# Mutating a minibinder against a ferric uptake regulation protein

The binder covered an exposed β-strand edge on the ferric uptake regulation protein from Bacteroidales, together with the largely hydrophobic patches on either side of it. All structures here were computed, and each verdict on binding came from a prediction about the interface, not from a measurement.

Target sequence: MWNKDNIKVSIKAKKAVIYQKKHGKACTGTELTLNLHCKHYKFILNMVNKEALDTLQKYGIHPSVQRIAIMDYLLKNHTHPTVDEVYVALCKVIPTLSKTTVYNTLRLFSDHGAALMLTIDEKKVCFDGVIVPHAHFMCKRCGKLFDVALPESLKDFLPAGSDFKVDEAHVYYKGVCKACAMEA

Starting binder, 67 residues: MREVIRLLRALGWRVRPTPDPNRIRAVSPDGVERTLERIPVGSDPSDSRDHLFKIDGRLLLIQVLPQ

The predicted pose of the binder on its target:
Amino acid sequence: MWNKDNIKVSIKAKKAVIYQKKHGKACTGTELTLNLHCKHYKFILNMVNKEALDTLQKYGIHPSVQRIAIMDYLLKNHTHPTVDEVYVALCKVIPTLSKTTVYNTLRLFSDHGAALMLTIDEKKVCFDGVIVPHAHFMCKRCGKLFDVALPESLKDFLPAGSDFKVDEAHVYYKGVCKACAMEA
Amino acid sequence: MREVIRLLRALGWRVRPTPDPNRIRAVSPDGVERTLERIPVGSDPSDSRDHLFKIDGRLLLIQVLPQ
Repeated sequence: MWNKDNIKVSIKAKKAVIYQKKHGKACTGTELTLNLHCKHYKFILNMVNKEALDTLQKYGIHPSVQRIAIMDYLLKNHTHPTVDEVYVALCKVIPTLSKTTVYNTLRLFSDHGAALMLTIDEKKVCFDGVIVPHAHFMCKRCGKLFDVALPESLKDFLPAGSDFKVDEAHVYYKGVCKACAMEA
Repeated sequence: MREVIRLLRALGWRVRPTPDPNRIRAVSPDGVERTLERIPVGSDPSDSRDHLFKIDGRLLLIQVLPQ
């Protein structure tokens, strides 16, 4: 999880003072300002799990700091985020990030099989870093997306014969979730 | 690279470059020796504003912000 609470500290040329503020359970980002030889340097330091890099490499995606950060977000947050949600979460810790870069990166991940592009909601596209076979449920009342187990009877649900090269298959359920069904 | 080494030293690390330009030996302020393995990022390495290091089972991402 990205740390959104950064403390900026201006450090004079001969002395470095570092402040780190943790926010939530897994604070992973630190913004640092360092004066060195009459130059001002600002750095953002983030620790992320190696899994993000391993995933990019597994799927043939050349790593970059922005790509690793977006992949790490998807792997840590099983919330089926949109482009905007990823952007809002990361823009403070990646100042050069744009919504266009987030979209292109998420499409790149999907094209290489490293993430799922979910079109279950016609109003918005969501992305999922959980690529093991599973299904999705959308509640028509609250709009939440849920991960659900793929029924065993559907694990081999592919077109018969060799007329098609199937790259992906999705099982989408739509209905009303338990919480919404319990509301009067 | 030189700016990253200066940053680490300002943070209290004792840093020794190695003959391999992609490896840095460093001792943390609490005395733990670690090896930072640089991983090239992007398709154009001539812009060195971003740095990626493998350190144990984790990644250290360092971004040098524009002035």

The binder's fifth strand paired with the target's edge, with binder L59, L61, Q63 and L65 making backbone hydrogen bonds to target V48, N46, I44 and K42, respectively. On one side, the binder's first helix lay against target L32, L34, L36, Y41, F43 and L45. On the other, its fourth strand and a nearby loop covered target P63, S64, V65 and I68. Each design mutated the working design, meaning the best binder so far.

## 1. R6M and L65S

With R6M and L65S, predicted affinity stayed about level with the start. In the binder's helix, methionine touched target L36 as arginine had. On the pairing strand, serine kept the backbone bond to target K42 but gave up leucine's packing against K42, I44 and P95. A new backbone bond from binder Q67 to target H40 may have compensated. Neither mutation was kept.

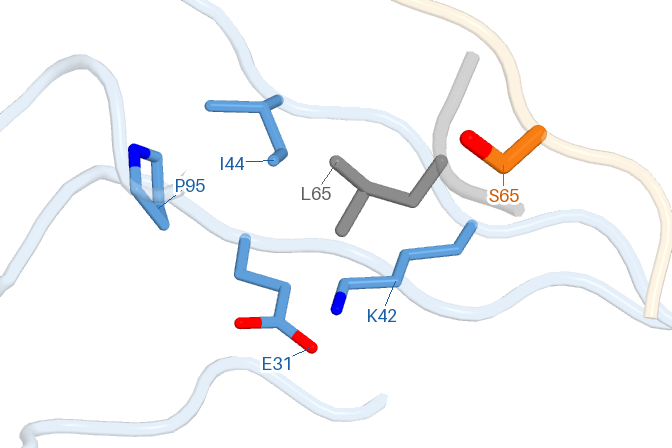
L65S near target K42, I44 and P95, with the old side chain in gray, the new one in orange and target residues in blue. Each close-up shows one of several predicted models, with close polar atoms joined by dashes; the text goes by what most predictions agree on, which may be fewer bonds.

## 2. V41L and L61V

The pair V41L and L61V made little difference to computed binding. Either side chain at binder loop position 41 rested on target S64. The shorter valine at 61 retained the backbone bond to target N46 and contact with V48 and V65 but no longer reached I68, while binder L60 left target L45. The starting binder remained the working design.

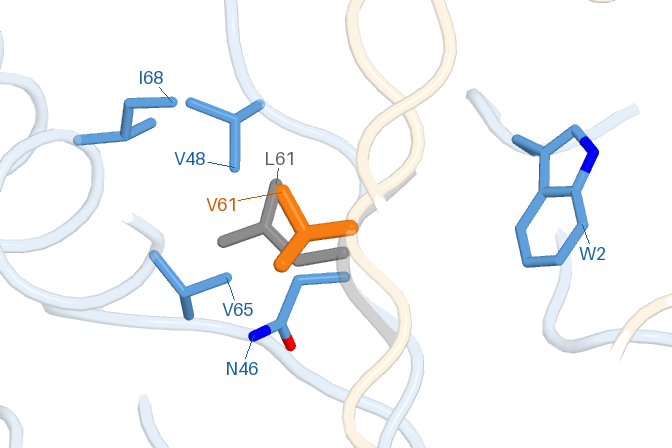
L61V among target N46, V48, V65 and I68.

## 3. V64I and L65F

Together, V64I and L65F were predicted to strengthen binding. Near the end of the pairing strand, isoleucine reached target Y41 as well as F43, and phenylalanine added target T96 to the K42, I44 and P95 that leucine had covered. Larger hydrophobic groups plausibly buried more surface on both faces of the strand, though their contributions could not be separated.

Elsewhere, binder R6 met target H37, binder S46 met target T96, and binder Q67 bonded to the backbone of target H40, while the helix lost touch with target L34 and I18. This became the working design.

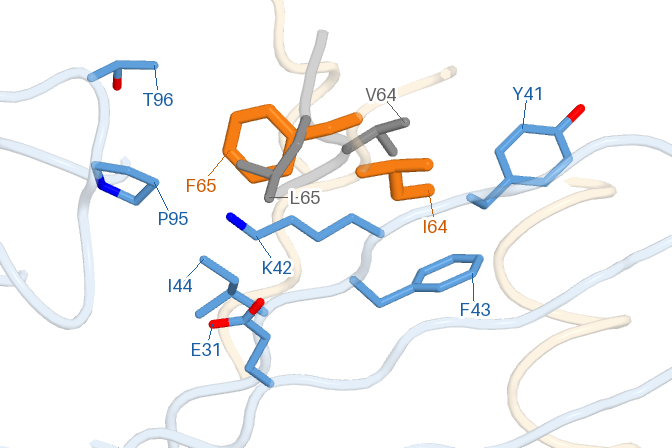
V64I and L65F with target Y41, K42, F43, I44, P95 and T96.

## 4. L11I and L59F

Predicted affinity fell sharply with L11I and L59F, and both were discarded. Binder L11, in the helix, had touched target L32, and binder L59, on the pairing strand, had sat against target V48, N49, K50 and L53. The mutant could not be placed reliably, so its contacts were unknown. The ring may have crowded its site, or β-branched isoleucine may have unsettled the helix.

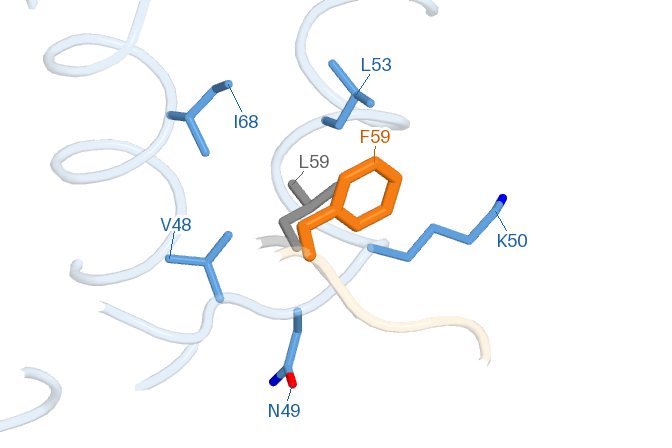
L59F beside target V48, N49, K50 and L53.

## 5. L59V and F65L

Combining L59V with the reversion F65L left predicted affinity essentially unchanged. Both positions held their backbone bonds, but valine packed only against target L53, and leucine lacked the ring's contact with target P95. Binder S46 left target T96, and binder Q63 lost its hydrogen bond to target V93. Binder L52 spread onto target P63, S64 and V65, perhaps balancing those losses. The pair was not adopted.

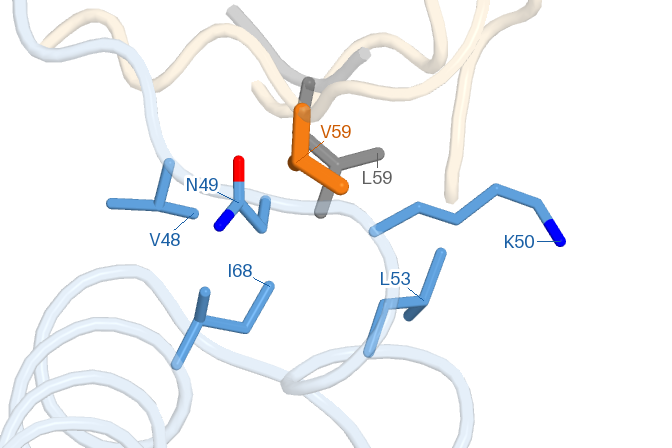
L59V with target V48, K50, L53 and I68.

## 6. L60V and Q63E

The design carrying L60V and Q63E was expected to be a much weaker binder, and it gave no dependable model of the complex. In the middle of the pairing strand, binder L60 had covered target L45 and M47, while binder Q63 had touched target V65 and hydrogen-bonded to the backbone of target V93. Glutamate lacks glutamine's amide donor and is costly to bury, which offered one explanation; valine's shorter reach offered another. Both were dropped.

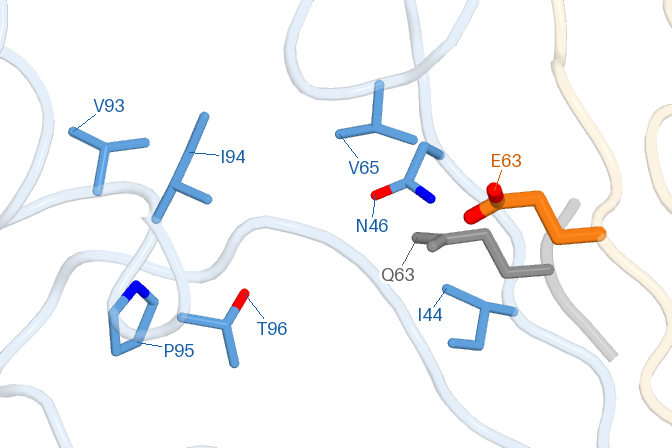
Q63E near target I44, V65, V93 and I94.

## 7. R58M

Computed binding held steady under R58M. At the start of the pairing strand, arginine had touched target M47, and methionine extended this to V48 and N49 as binder L59 withdrew from target N49. Neither the wider contact nor the lost charge appeared to matter much, and the working design kept arginine.

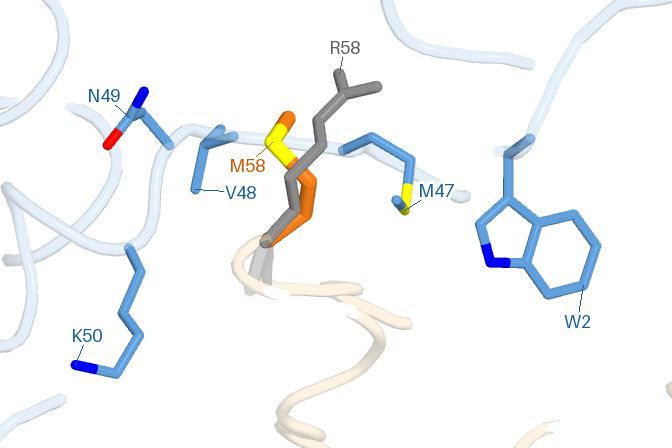
R58M alongside target M47, V48 and N49.

## 8. P66A

P66A was expected to have little effect on affinity. Proline, at the strand's far end, had only grazed target H40 and Y41. Alanine settled against Y41, and binder E3 gained target F43. Removing a proline can relax a strand, but any such benefit seemed too small to register, so the mutation was left behind.

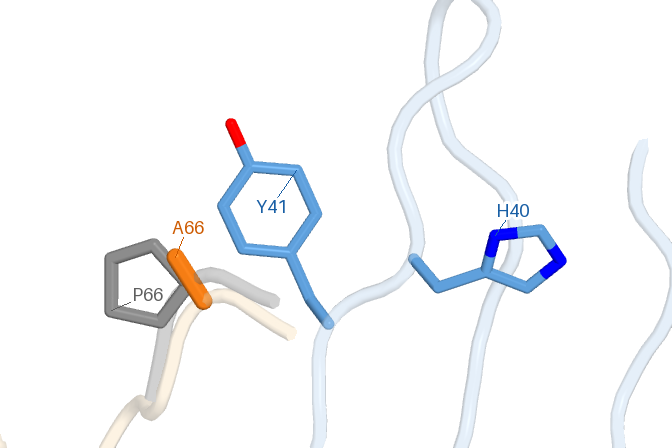
P66A next to target H40 and Y41.

## 9. K54W

K54W was predicted to weaken binding. The fourth-strand lysine had lain against target K50 despite their like charges, and tryptophan kept that contact without the repulsion. However, binder S46, I55 and L59 lost their respective contacts with target T96, M47 and N49. The bulky indole may have disturbed more packing than charge relief could repay. Lysine stayed.

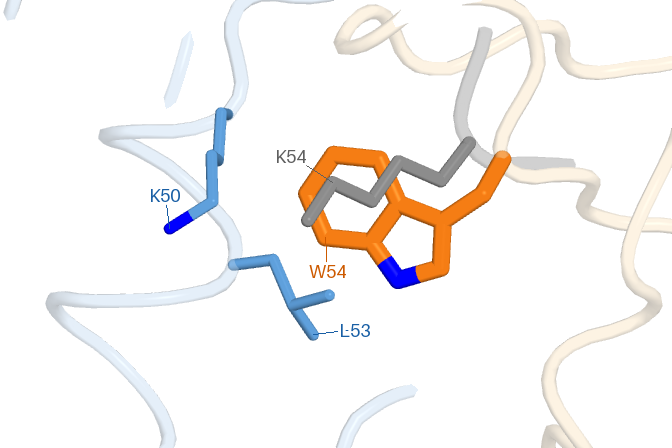
K54W beside target K50 and L53.

## 10. L59I and Q63E

Computed binding went down steeply with L59I and Q63E, and neither was retained. No trustworthy bound arrangement emerged to show what became of binder L59's packing from target V48 to L53, or of binder Q63's bond to target V93. Sharing Q63E with design 6 cast suspicion on the glutamate, although it was not tested alone and isoleucine could also have contributed.

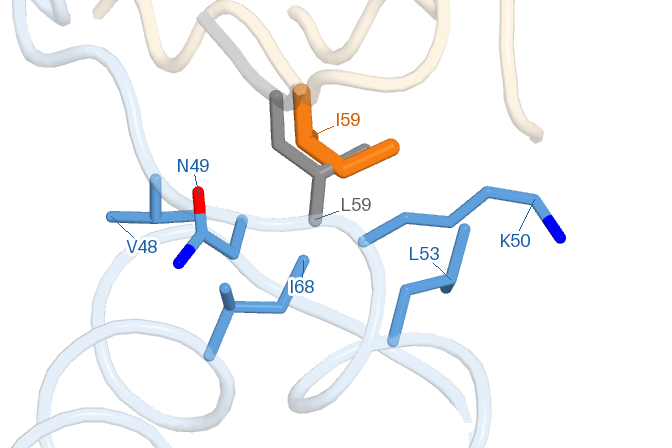
L59I among target V48, N49, K50 and L53.

## 11. R58V and I64Y

R58V with I64Y was expected to reduce affinity greatly. Binder R58 had contacted target M47, and binder I64 had fitted against target Y41 and F43, but the mutant's position on the target was too uncertain to interpret. Tyrosine may have been too large beside those aromatic rings, though tolerance of methionine at 58 did not clear valine of blame. The working design stood.

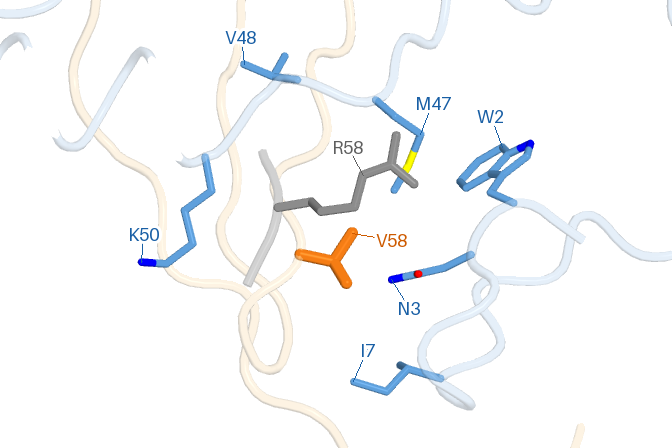
R58V with target W2, M47, V48 and K50.

## 12. L59V and P66R

Predicted affinity rose when L59V was paired with P66R. As in design 5, valine kept its backbone bond while its packing narrowed to target L53, and binder L52 gained target P63, S64 and V65. Arginine lay against target K39 and Y41, where proline had made little contact, although it brought a like charge near K39. Hydrogen bonds to target P63 and V93 were lost, as was binder S46's contact with target T96.

Arginine's long side chain may have supplied useful packing, but these mixed changes did not establish the cause. Both mutations entered the working design.

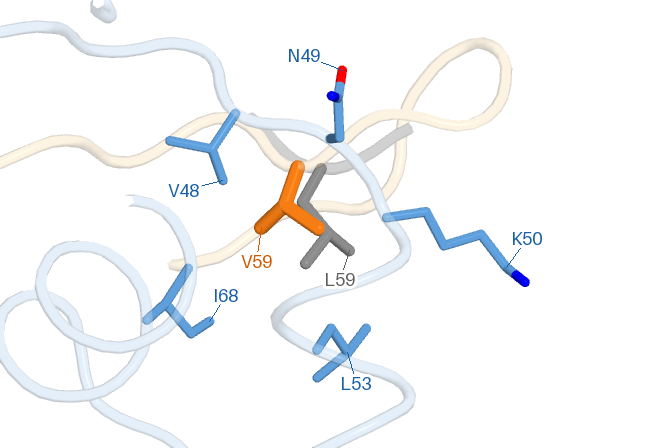
L59V near target V48, N49, K50 and L53.

## 13. V41L and I55V

With V41L and I55V, computed binding went down. Binder position 41 only brushed the target loop around P63 with either side chain. On the fourth strand, trimming isoleucine to valine removed steady contact with target M47. That lost hydrophobic packing seemed the likelier cause, and a restored backbone bond between binder G42 and target P63 did not offset it. Neither was carried forward.

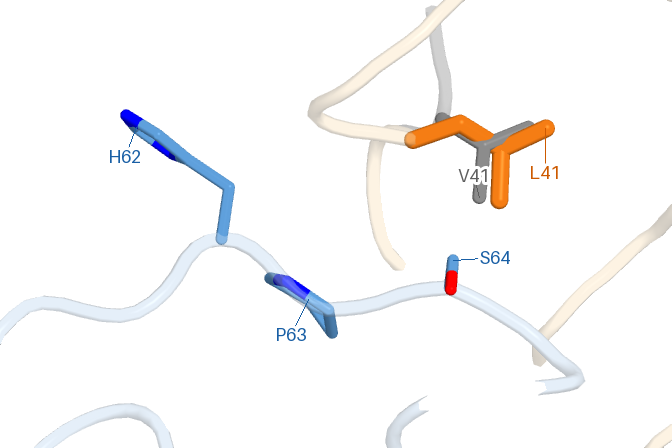
V41L by target H62, P63 and S64.

## 14. L52A

L52A was expected to enhance affinity. The fourth-strand leucine had touched target P63, S64, V65 and I68, whereas alanine made no consistent contact. Meanwhile, binder V41 settled onto target P63 and S64, and binder V59 onto target V48. Leucine may therefore have acted as a wedge whose removal let its neighbours sit closer. The working design took up L52A.

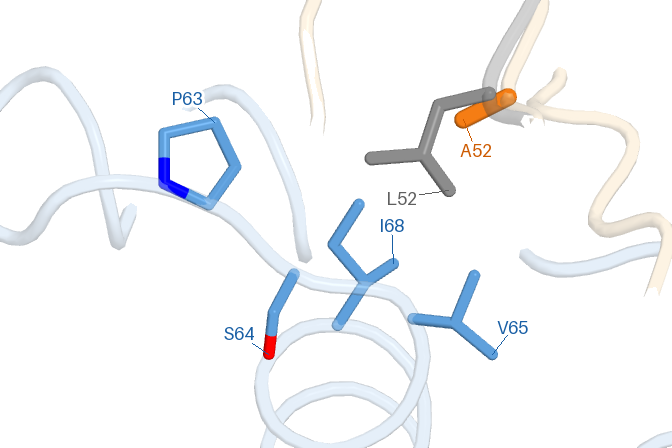
L52A facing target P63, S64, V65 and I68.

## 15. L61W

Predicted affinity fell with L61W, which was rejected. Leucine, central in the pairing strand, had nestled among target N46, V48, V65, I68 and A69. Tryptophan kept the backbone bond but traded target V48, I68 and A69 for I44, L45, V93 and I94, suggesting that it could not fit the original pocket. Binder L7 and F65 also lost target L45 and P95, respectively, and binder Q63 lost its bond to target V93, which the working design had regained.

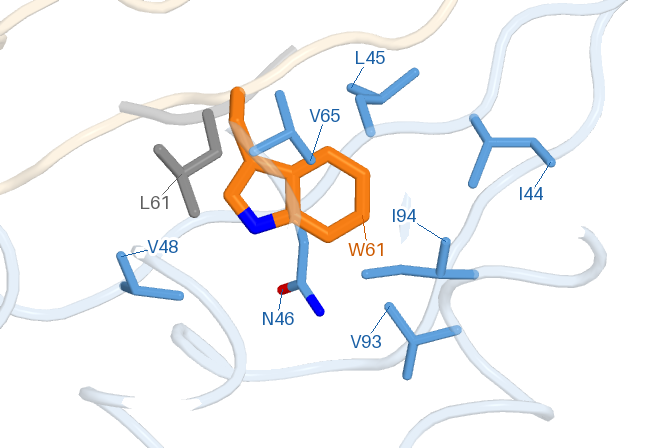
L61W amid target I44, N46, V48, V65, V93 and I94.

## 16. G42A

G42A was predicted neither to strengthen nor to weaken binding appreciably. The loop glycine had skimmed target H62, P63 and S64, and alanine formed a backbone hydrogen bond with P63. Such a bond at the rim may simply have replaced one to water. Glycine was retained.

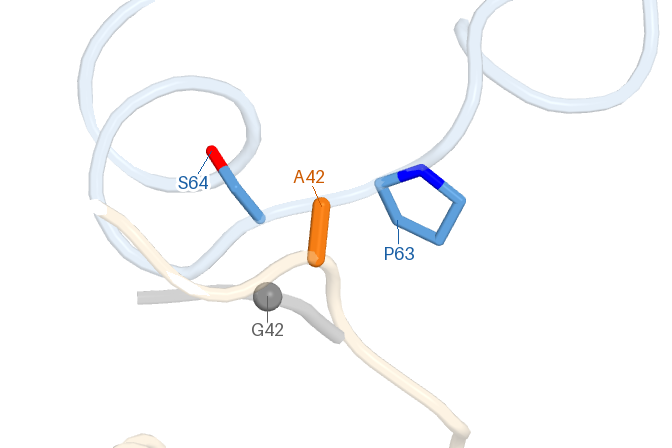
G42A next to target P63 and S64.

## 17. V41L

On its own, V41L left computed binding about where it was and was not kept. Leucine lay on target P63 and S64 just as valine had. The loop's apparent indifference supported I55V as the cause of the decline in design 13, although that design had lacked L52A.

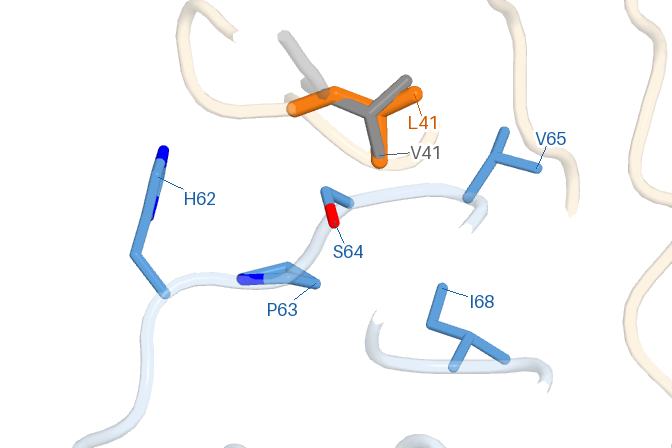
V41L with target H62, P63, S64 and V65.

## The final design and the target's preferences

The best overall was design 14, carrying L52A, L59V, V64I, L65F and P66R. It was expected to be a much stronger binder than the start, and its interface was modelled with confidence.

Final sequence: MREVIRLLRALGWRVRPTPDPNRIRAVSPDGVERTLERIPVGSDPSDSRDHAFKIDGRVLLIQIFRQ

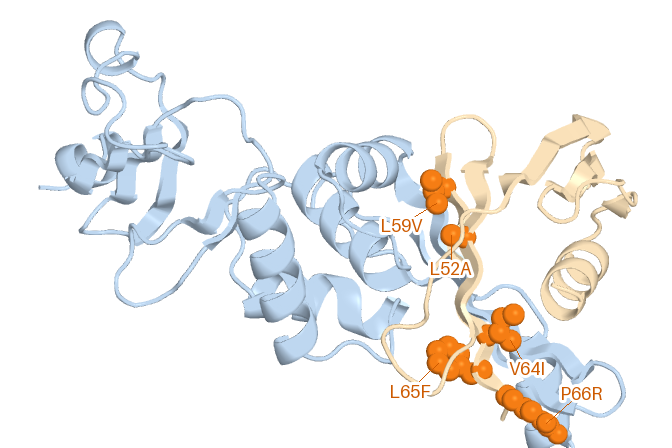
The whole final complex, with the target in pale blue, the binder in pale orange and side chains that differ from the start as orange spheres.

The predictions favored a binder strand paired along the target's edge, with backbone bonds from binder positions 59, 61, 63, 65 and 67. On one face, they favored a medium aliphatic residue at 61 for the pocket around target V48, V65 and I68, valine or leucine at 59 beside target L53, neutral glutamine at 63 near the backbone of target V93, and phenylalanine at 65 over target P95 and T96. On the other, hydrophobic binder L7, I55, L60 and I64 covered target F43, L45 and M47, and binder R66 reached target Y41. The gains at 64 and 65, and at 59 and 66, came only as pairs, whereas the small alanine at 52 helped by itself.

The predictions disfavored tryptophan at binder position 54 or 61. Paired mutations also argued, less directly, against glutamate at 63, shorter side chains at 55 or 60, and aromatic rings at 59 or 64. Overall, they favored side chains sized to let the strand and its neighbours sit close to the target, and added bulk or contact did not reliably raise predicted affinity.